Editing an antibody Fv against truncated hemoglobin GlbN

The target is the bacterial group 1 truncated hemoglobin GlbN: MVALIALGSHTAFAQGKTEEKQASLYERLGGLAPISVVVSDFIDALVPDAVLNANPAIDAARKRVPAPYLKYHVTALVCQATGGPCQYHGRTMKEAHAHLNITEREWDRMVTIFKEILAKHNVPVKETEELLAIVGSTKADIVVAKSGK

The starting Fv, with its heavy (H:) and light (L:) chains each numbered sequentially, is: VH: EVQLQESGPSLVKPSQTLSLTCSVTGDLVKSNKWSWIRKFPGNKLEYMGYISKLGFTIYHPSLKSRISITRDTSKNQYYLQLNSVTTEDTATYYCASGKGDVWGAGTTVTVSS VL: DIVLTQSPATLSVTPGDSVSLSCRASQSVGNNLHWYQQKSHESPRLLIKYANKLESGIPSRFSGSGSGTDFTLSINSVETEDFGMYFCQQREYFPITFGGGTKLEIK

Modelled complex:
């Protein structure tokens, strides 16, 4: 269960509006409707994933959090983080993932699924890289630092 | 001025793993995107994939089950690993900055039994 | 996958001639089309980024034009060091792809 971003949204807003007269990432992705389809497919691939669900805390969270609720919040996050009009009102990435004990392996698996979904939707290289940068900015808040050994 | 140099075996047997190293000078591996590109006999170029500043990798779909691109920022190097090679993987392999901005000299790898 | 078709496959010219090399994409890549030169026994050298932006250190006799699906690399007054292979590359969609190349050779 991965909510995508709190810290990167400030950076994306500033960068997406100020240089070379580019449309925002939100606009370049085609706005809310295409974003919601991509997020819906991402969540549909993420929730049943066996590698992620081998983590007991993630598996337990699958039973507590309905998929439509997750799609709504992740769509709001992506919309806001890409420069869209939405407001994310959920918990911070750190708070939302603190109890899940997410490791590097699970992070990498989520990113792999995300890349596959973006490719399925023919998201161009530049927009893919910008989305991955936004996701990457949340890694430190989501992945648990190893304790001792 | 960035410079890149490939190193590794020139001959690999079918079904084995091809492993190559790219040594980078004049730039920090952690600070840029770094690609692997290969040129087959007959002058066909294939973009194999890259590793981003943040460590994300993007791979050619035909290779995604066999390819791994990694880096070691302390050695200022990045690596290609290609599993389960066949004679069709015979090519000249290049490392490159960005998505093909500055290229290494290339290393020819033959896959032969 | 976006296929880049380069034509002609071989172009035989005399130094001093002006030439144009074509790259056609199977679907629009906007301006995200780049040109390379590869001489015998050398690695590729980036000539032009984003259809028409000449890279630092590349002679001004090279120029690029086009957008969408049709792109042209032009060389005004070919010099002897210009003979070799020329490739186009698109970076707009994954997988990133190259054209099959045009060989520029001496007549």
């Amino acid at each position: 269960m991965v909510a995508l971003i709190a810290l990167g949204s400030h950076t994306a807003f500033a960068q997406g509006k100020t240089e070379e007269k580019q449309a925002s990432l939100y606009e370049r992705l085609g706005g809310l409707a295409p974003i919601s389809v991509v997020v819906s497919d991402f969540i549909d691939a993420l929730v049943p994933d066996a590698v992620l669900n081998a983590n007991p805390a993630i598996d337990a969270a699958r039973k507590r959090v309905p998929a439509p609720y997750l799609k709504y919040h992740v769509t709001a996050l992506v919309c806001q983080a890409t420069g869209g009009p939405c407001q994310y009102h959920g918990r911070t990435m750190k708070e939302a993932h603190a109890h899940l004990n997410i490791t590097e392996r699970e992070w990498d698996r989520m990113v792999t699924i995300f890349k596959e979904i973006l490719a399925k939707h023919n998201v161009p290289v530049k927009e893919t890289e910008e989305l991955l940068a936004i996701v990457g900015s949340t890694k430190a808040d989501i992945v648990v630092a190893k304790s001792g050994k | 001025e960035v410079q890149l140099q490939e190193s590794g075996p020139s001959l690999v047997k079918p079904s084995q793993t091809l492993s190559l190293t790219c040594s980078v000078t004049g730039d920090l591996v952690k600070s840029n995107k770094w690609s692997w590109i290969r040129k087959f006999p007959g002058n066909k170029l294939e973009y194999m994939g890259y590793i981003s500043k943040l460590g994300f990798t993007i791979y050619h779909p035909s290779l995604k089950s066999r390819i791994s691109i990694t880096r070691d920022t302390s050695k200022n190097q990045y690596y290609l690993q290609l599993n389960s090679v066949t004679t069709e993987d015979t090519a000249t392999y290049y490392c490159a900055s960005g998505k093909g901005d500055v290229w290494g000299a290339g290393t020819t790898v033959t896959v032969s039994s | 996958d976006i296929v880049l078709t380069q034509s002609p496959a071989t172009l035989s010219v005399t130094p001093g001639d002006s030439v144009s090399l074509s790259c056609r994409a199977s679907q629009s890549v906007g301006n995200n089309l780049h040109w390379y030169q590869q001489k015998s026994h050398e690695s590729p050298r980036l000539l032009i980024k984003y259809a028409n932006k000449l890279e630092s250190g590349i002679p001004s006799r090279f120029s690029g034009s086009g957008s969408g699906t049709d792109f042209t690399l032009s060389i005004n007054s070919v010099e002897t060091e210009d003979f070799g292979m020329y490739f186009c590359q698109q970076r707009e969609y994954f997988p990133i792809t190259f054209g099959g190349g045009t060989k520029l050779e001496i007549k």

All structures and binding outcomes here are computed predictions, and none is measured in an experiment.

Does L:Y93S hurt binding? In the starting Fv, which is the first working design, L:Y93 rests against the target's P124 (target residues carry no prefix).

Result: Yes, predicted binding suffers badly, and the edit is dropped. The mutant has no reliably modelled position on the target. Serine is probably too small to replace an aromatic ring lying against proline.

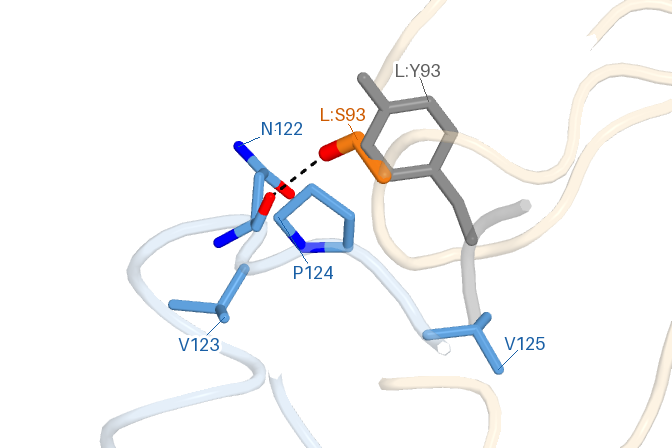
L:Y93S beside target residues N122 to V125, with the old side chain in gray, the new one in orange and the target's residues in blue. Throughout, dashed lines are the polar contacts of just the one model drawn; the description keeps to bonds found in a majority of the models.

Does L:E92D improve complementarity with the target? L:E92 makes a backbone-to-backbone hydrogen bond with V125.

Result: No, predicted binding worsens greatly, so glutamate stays. The docking becomes uncertain. Aspartate has the same backbone, so that bond alone does not explain the loss, though the shorter side chain may hold its charge in a less favorable place.

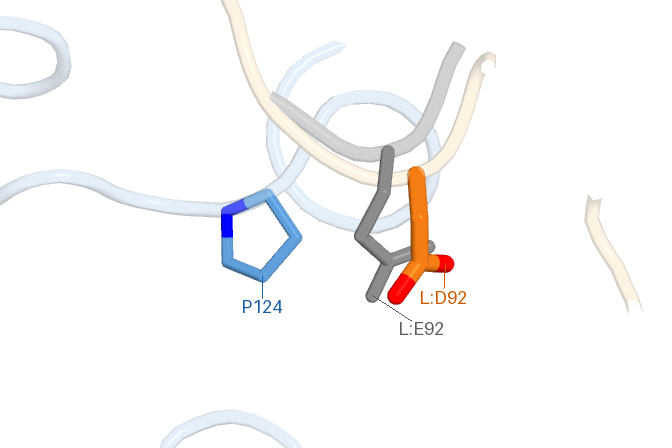
L:E92D near the target's P124.

Suppose H:F56W + L:Y93V were introduced: what would happen to binding? H:F56 lies against V111, L132 and G136, and L:Y93 against P124.

Result: It is predicted to weaken sharply, and neither edit is kept. No trustworthy complex emerges. Tryptophan may crowd its patch, or valine may cover the proline poorly, but the two effects cannot be separated.

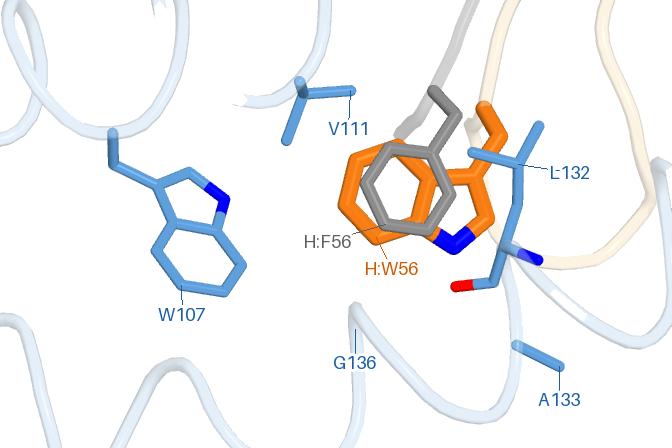
H:F56W among target residues W107, V111, L132, A133 and G136.

Would the L:F94W mutant hurt the Fv's grip on the target? L:F94 sits against V125 and T128.

Result: Yes, the predicted grip is far weaker, and the working design is unchanged. The Fv can no longer be placed with confidence. The likely cause is that tryptophan's double ring is too bulky for the space beside this target helix.

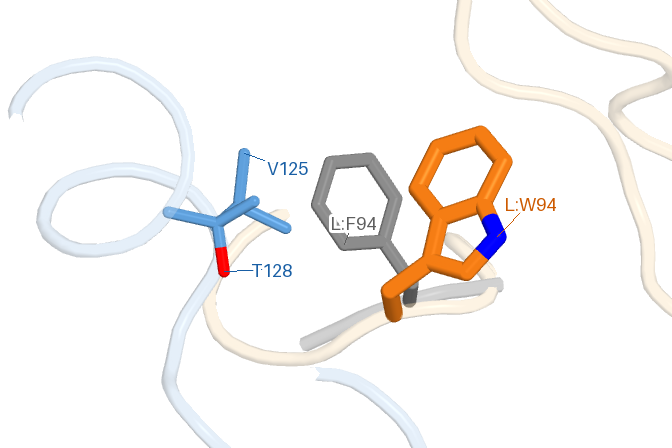
L:F94W beside the target's V125 and T128.

What does H:F56D + L:Y93H do to binding? The heavy-chain phenylalanine touches V111, L132 and G136, while the light-chain tyrosine touches P124.

Result: It severely impairs predicted binding, and both edits are discarded. The bound arrangement is too uncertain to read contacts from. A charged aspartate plausibly suits the nonpolar patch poorly, although the smaller, more polar histidine ring may share the blame.

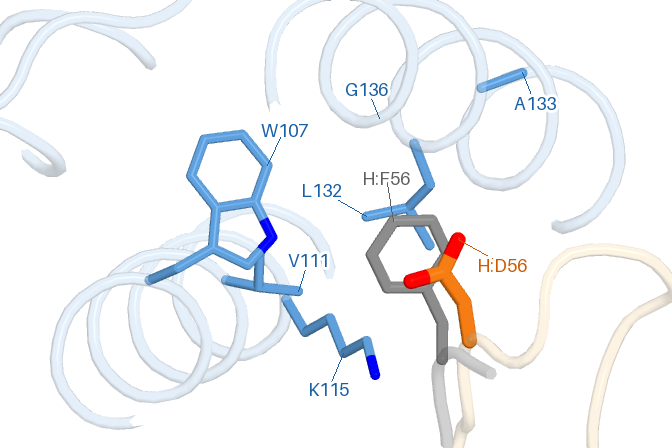
H:F56D with surrounding target residues, including V111, K115, L132 and G136.

Would L:E92Q be a gain or a loss for binding? The glutamate's contact is its main-chain hydrogen bond to V125.

Result: A predicted gain, and L:E92Q enters the working design. Glutamine keeps the same bond, so the contacts do not explain the improvement. Taken with the aspartate mutant, this suggests that the site prefers a side chain of glutamate's length without its negative charge.

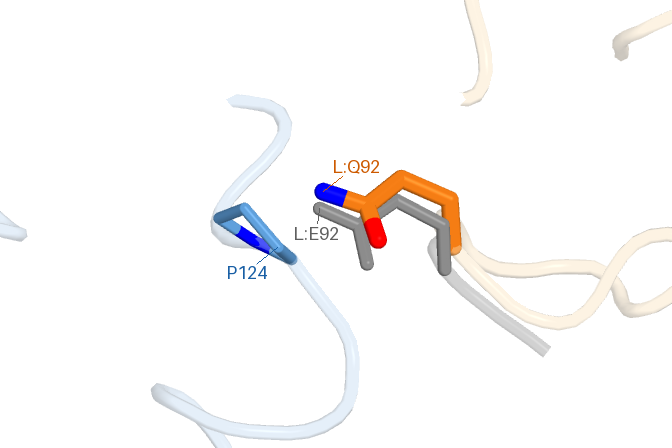
L:E92Q near the target's P124.

Does H:K99L + L:N32G hurt binding? H:K99 forms a salt bridge with E129 in the starting complex, but in the working design neither it nor L:N32 touches the target consistently.

Result: No, predicted binding is essentially unchanged, and the pair is not adopted. H:L99 only grazes V125, L:G32 makes no lasting contact, and H:K33 now also leans on E129. Little seems to be given up or gained, though opposing effects could be cancelling.

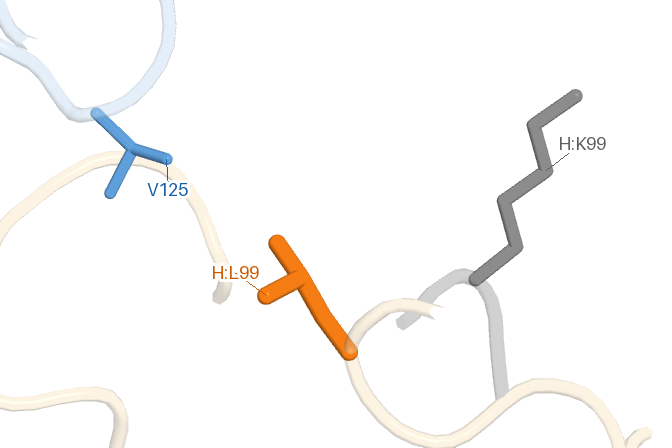
H:K99L near the target's V125, with the earlier Fv superimposed on the new pose.

Does H:L28E + L:F94Y improve the fit at the interface? H:L28 has no stable contact with the target, whereas L:F94 lies against V125 and T128.

Result: Yes, predicted binding improves, and both edits join the working design. L:Y94 touches the same residues as before, and H:E28 still has no stable contact, so the contacts reveal neither the cause nor the responsible edit. The site apparently has room for an added hydroxyl, even though tryptophan fares badly there.

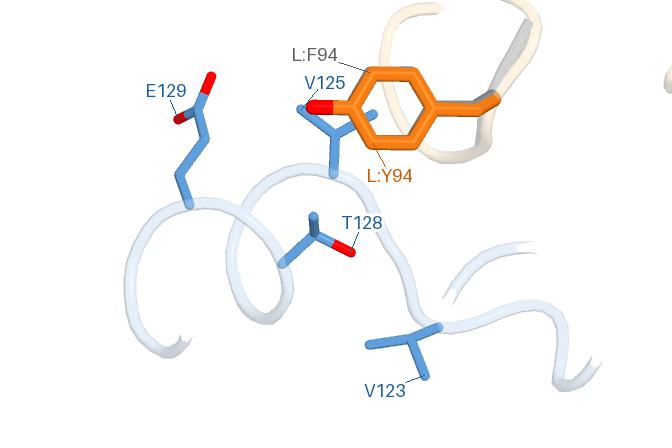
L:F94Y among the target's V123, V125, T128 and E129.

Suppose H:K99F were introduced: how would binding respond? In the updated working design, H:K99 rests on V125 and forms a salt bridge with E129.

Result: It is predicted to improve, and H:K99F is carried forward. Phenylalanine gives up the salt bridge but stays against V125. Its broad ring probably covers the valine better than lysine or leucine does, and the bridge may be dispensable because H:K33 also pairs with E129.

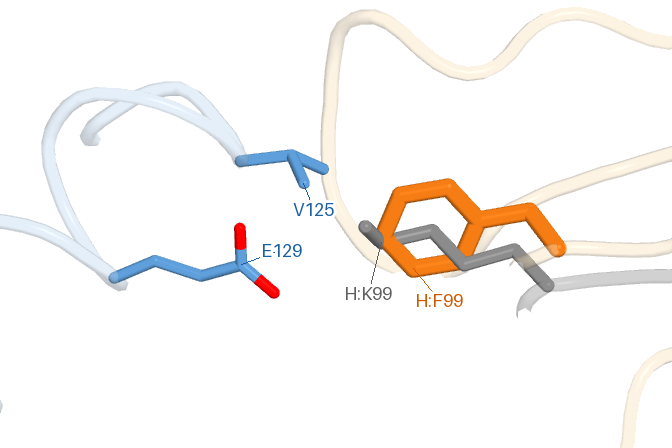
H:K99F beside the target's V125 and E129.

Would the H:L54I + H:F99L mutant loosen the Fv's hold? H:L54 contacts A133, and H:F99 covers V125.

Result: Yes, predicted binding weakens, so the working design stands. H:I54 still meets A133, but H:L99 scarcely reaches V125. Thinner coverage of the valine is a reasonable explanation, although isoleucine's different branching may also matter.

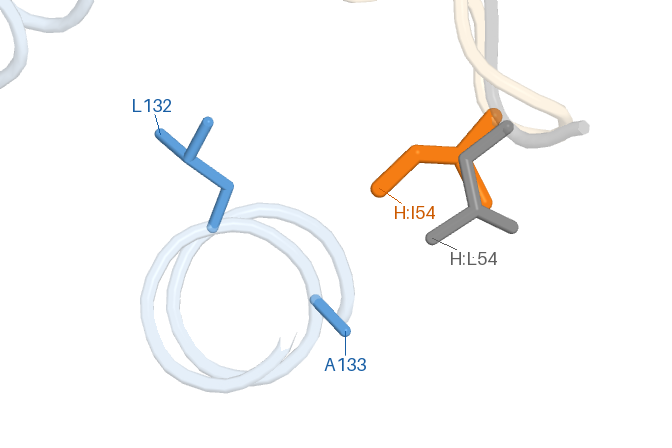
H:L54I next to the target's L132 and A133.

How does H:L54V + H:F99Y affect binding? The leucine being replaced lies on A133, and the phenylalanine on V125.

Result: It impairs predicted binding, and neither edit stays. H:Y99 keeps the V125 contact and adds a hydrogen bond to E129, while the shorter H:V54 loses its hold on A133. The lost packing may outweigh the new bond, or the hydroxyl may cost more to bury than it returns.

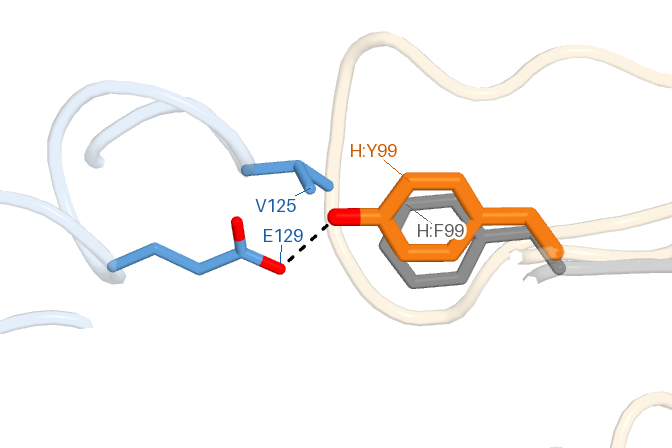
H:F99Y beside the target's V125 and E129.

Would H:K33E + L:Y94I be a gain or a loss? H:K33 forms a salt bridge with E129, and L:Y94 lies against V125 and T128.

Result: A large predicted loss, and the mutant is set aside. H:E33 puts a negative charge close to the negative E129. L:I94 still touches V125 and T128, and H:Y50 gains packing against E129. Turning attraction into repulsion is the likeliest cause, but removal of the light-chain ring may contribute.

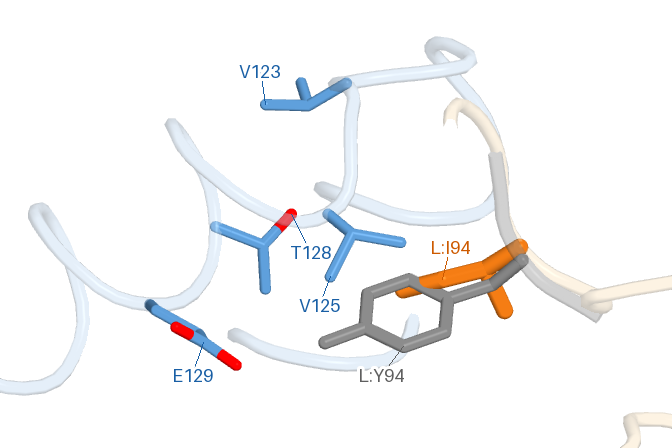
L:Y94I among the target's V123, V125, T128 and E129.

Does H:Y50F + H:I58T hurt binding? H:Y50 hydrogen-bonds to E129, and H:I58 lies along K115.

Result: Yes, predicted binding falls steeply, and both edits are dropped. H:F50 touches E129 without a hydrogen bond, and H:T58 only brushes K115. The H:K33 salt bridge also disappears, while L:Y94 gains a hydrogen bond to E129 and L:Y93 a contact with N122. These additions apparently cannot make up for the disturbed bonding around E129 and the reduced packing on K115.

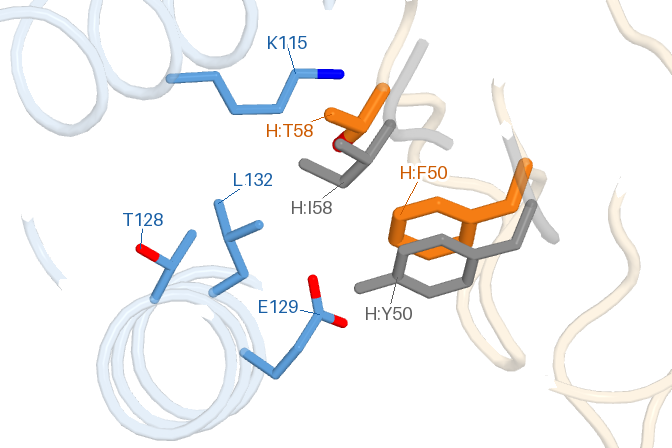
H:Y50F + H:I58T with the target's K115, T128, E129 and L132.

Does L:I96Y improve complementarity at the interface? L:I96 makes only glancing contact with V125.

Result: No, predicted binding is far worse, and isoleucine stays. The mutant yields no dependable binding geometry. A light contact need not mean spare room, and the larger ring may crowd V125 or the Fv's own neighboring loops.

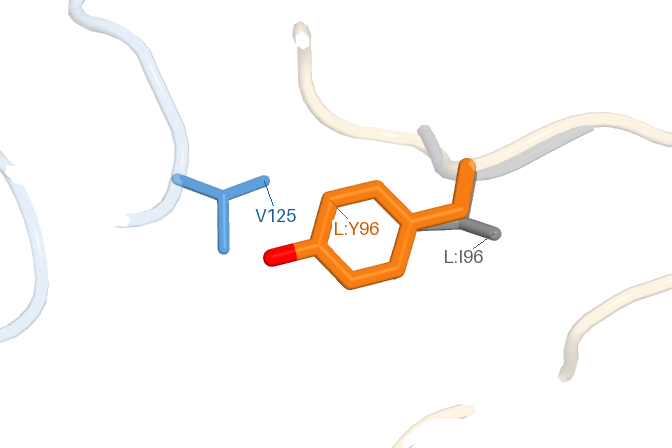
L:I96Y near the target's V125, with the mutant superimposed on the earlier design's pose.

Suppose H:Y50F + L:Y93F were introduced: what would become of binding? H:Y50 donates a hydrogen bond to E129, and L:Y93 rests on P124.

Result: It is expected to weaken greatly, and the pair is not kept. H:F50 hardly touches E129, although L:Y94 picks up a hydrogen bond to that glutamate. L:F93 keeps P124 and also reaches N122. Both mutants containing H:Y50F fare badly, which points to that hydroxyl, but neither tests it alone.

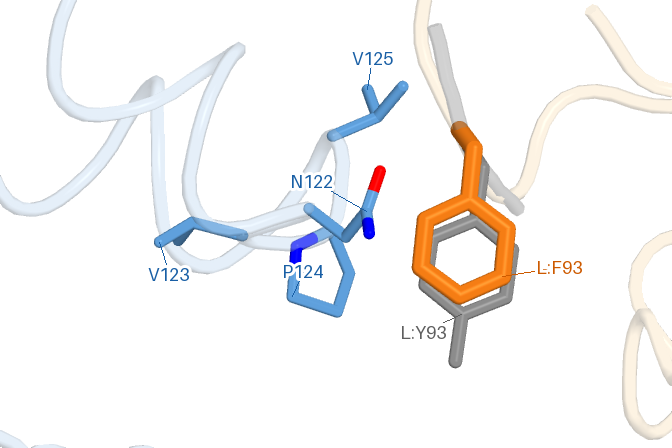
L:Y93F beside the target's N122, V123, P124 and V125.

The best design overall carries H:L28E + H:K99F + L:E92Q + L:F94Y. Its interface is modelled with confidence, and its predicted binding is far better than that of the starting Fv.

Its sequence is: VH: EVQLQESGPSLVKPSQTLSLTCSVTGDEVKSNKWSWIRKFPGNKLEYMGYISKLGFTIYHPSLKSRISITRDTSKNQYYLQLNSVTTEDTATYYCASGFGDVWGAGTTVTVSS VL: DIVLTQSPATLSVTPGDSVSLSCRASQSVGNNLHWYQQKSHESPRLLIKYANKLESGIPSRFSGSGSGTDFTLSINSVETEDFGMYFCQQRQYYPITFGGGTKLEIK

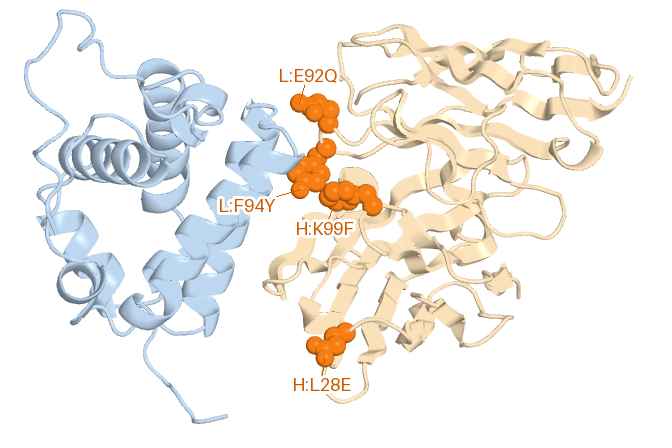
The whole final complex, with the target in pale blue, the Fv in pale orange and the side chains that differ from the start as orange spheres.

What, then, does this target want from a binder? The predictions favor nonpolar cover for V125 alongside polar partners for E129. Around V125, that means phenylalanine at H:99, a single aromatic ring at L:94, and neutral glutamine at L:92, whose backbone bonds to the valine. L:Y93 supplies a ring for the neighboring P124. For E129, the favored partners are the positive H:K33 and the hydroxyl of H:Y50. Hydrophobic H:L54, H:F56 and H:I58 meet A133, L132 and K115 respectively, and H:T57 adds a backbone hydrogen bond to K115. Among these heavy-chain positions, only H:99 is tested by a single edit, so the other preferences are less certain.

The predictions argue against serine at L:93, an acidic side chain at L:92, tryptophan at L:94 and tyrosine at L:96. On the evidence of paired edits, they also disfavor negative charge at H:33 or H:56, removal of the H:Y50 hydroxyl, and shorter side chains at H:54 or H:58.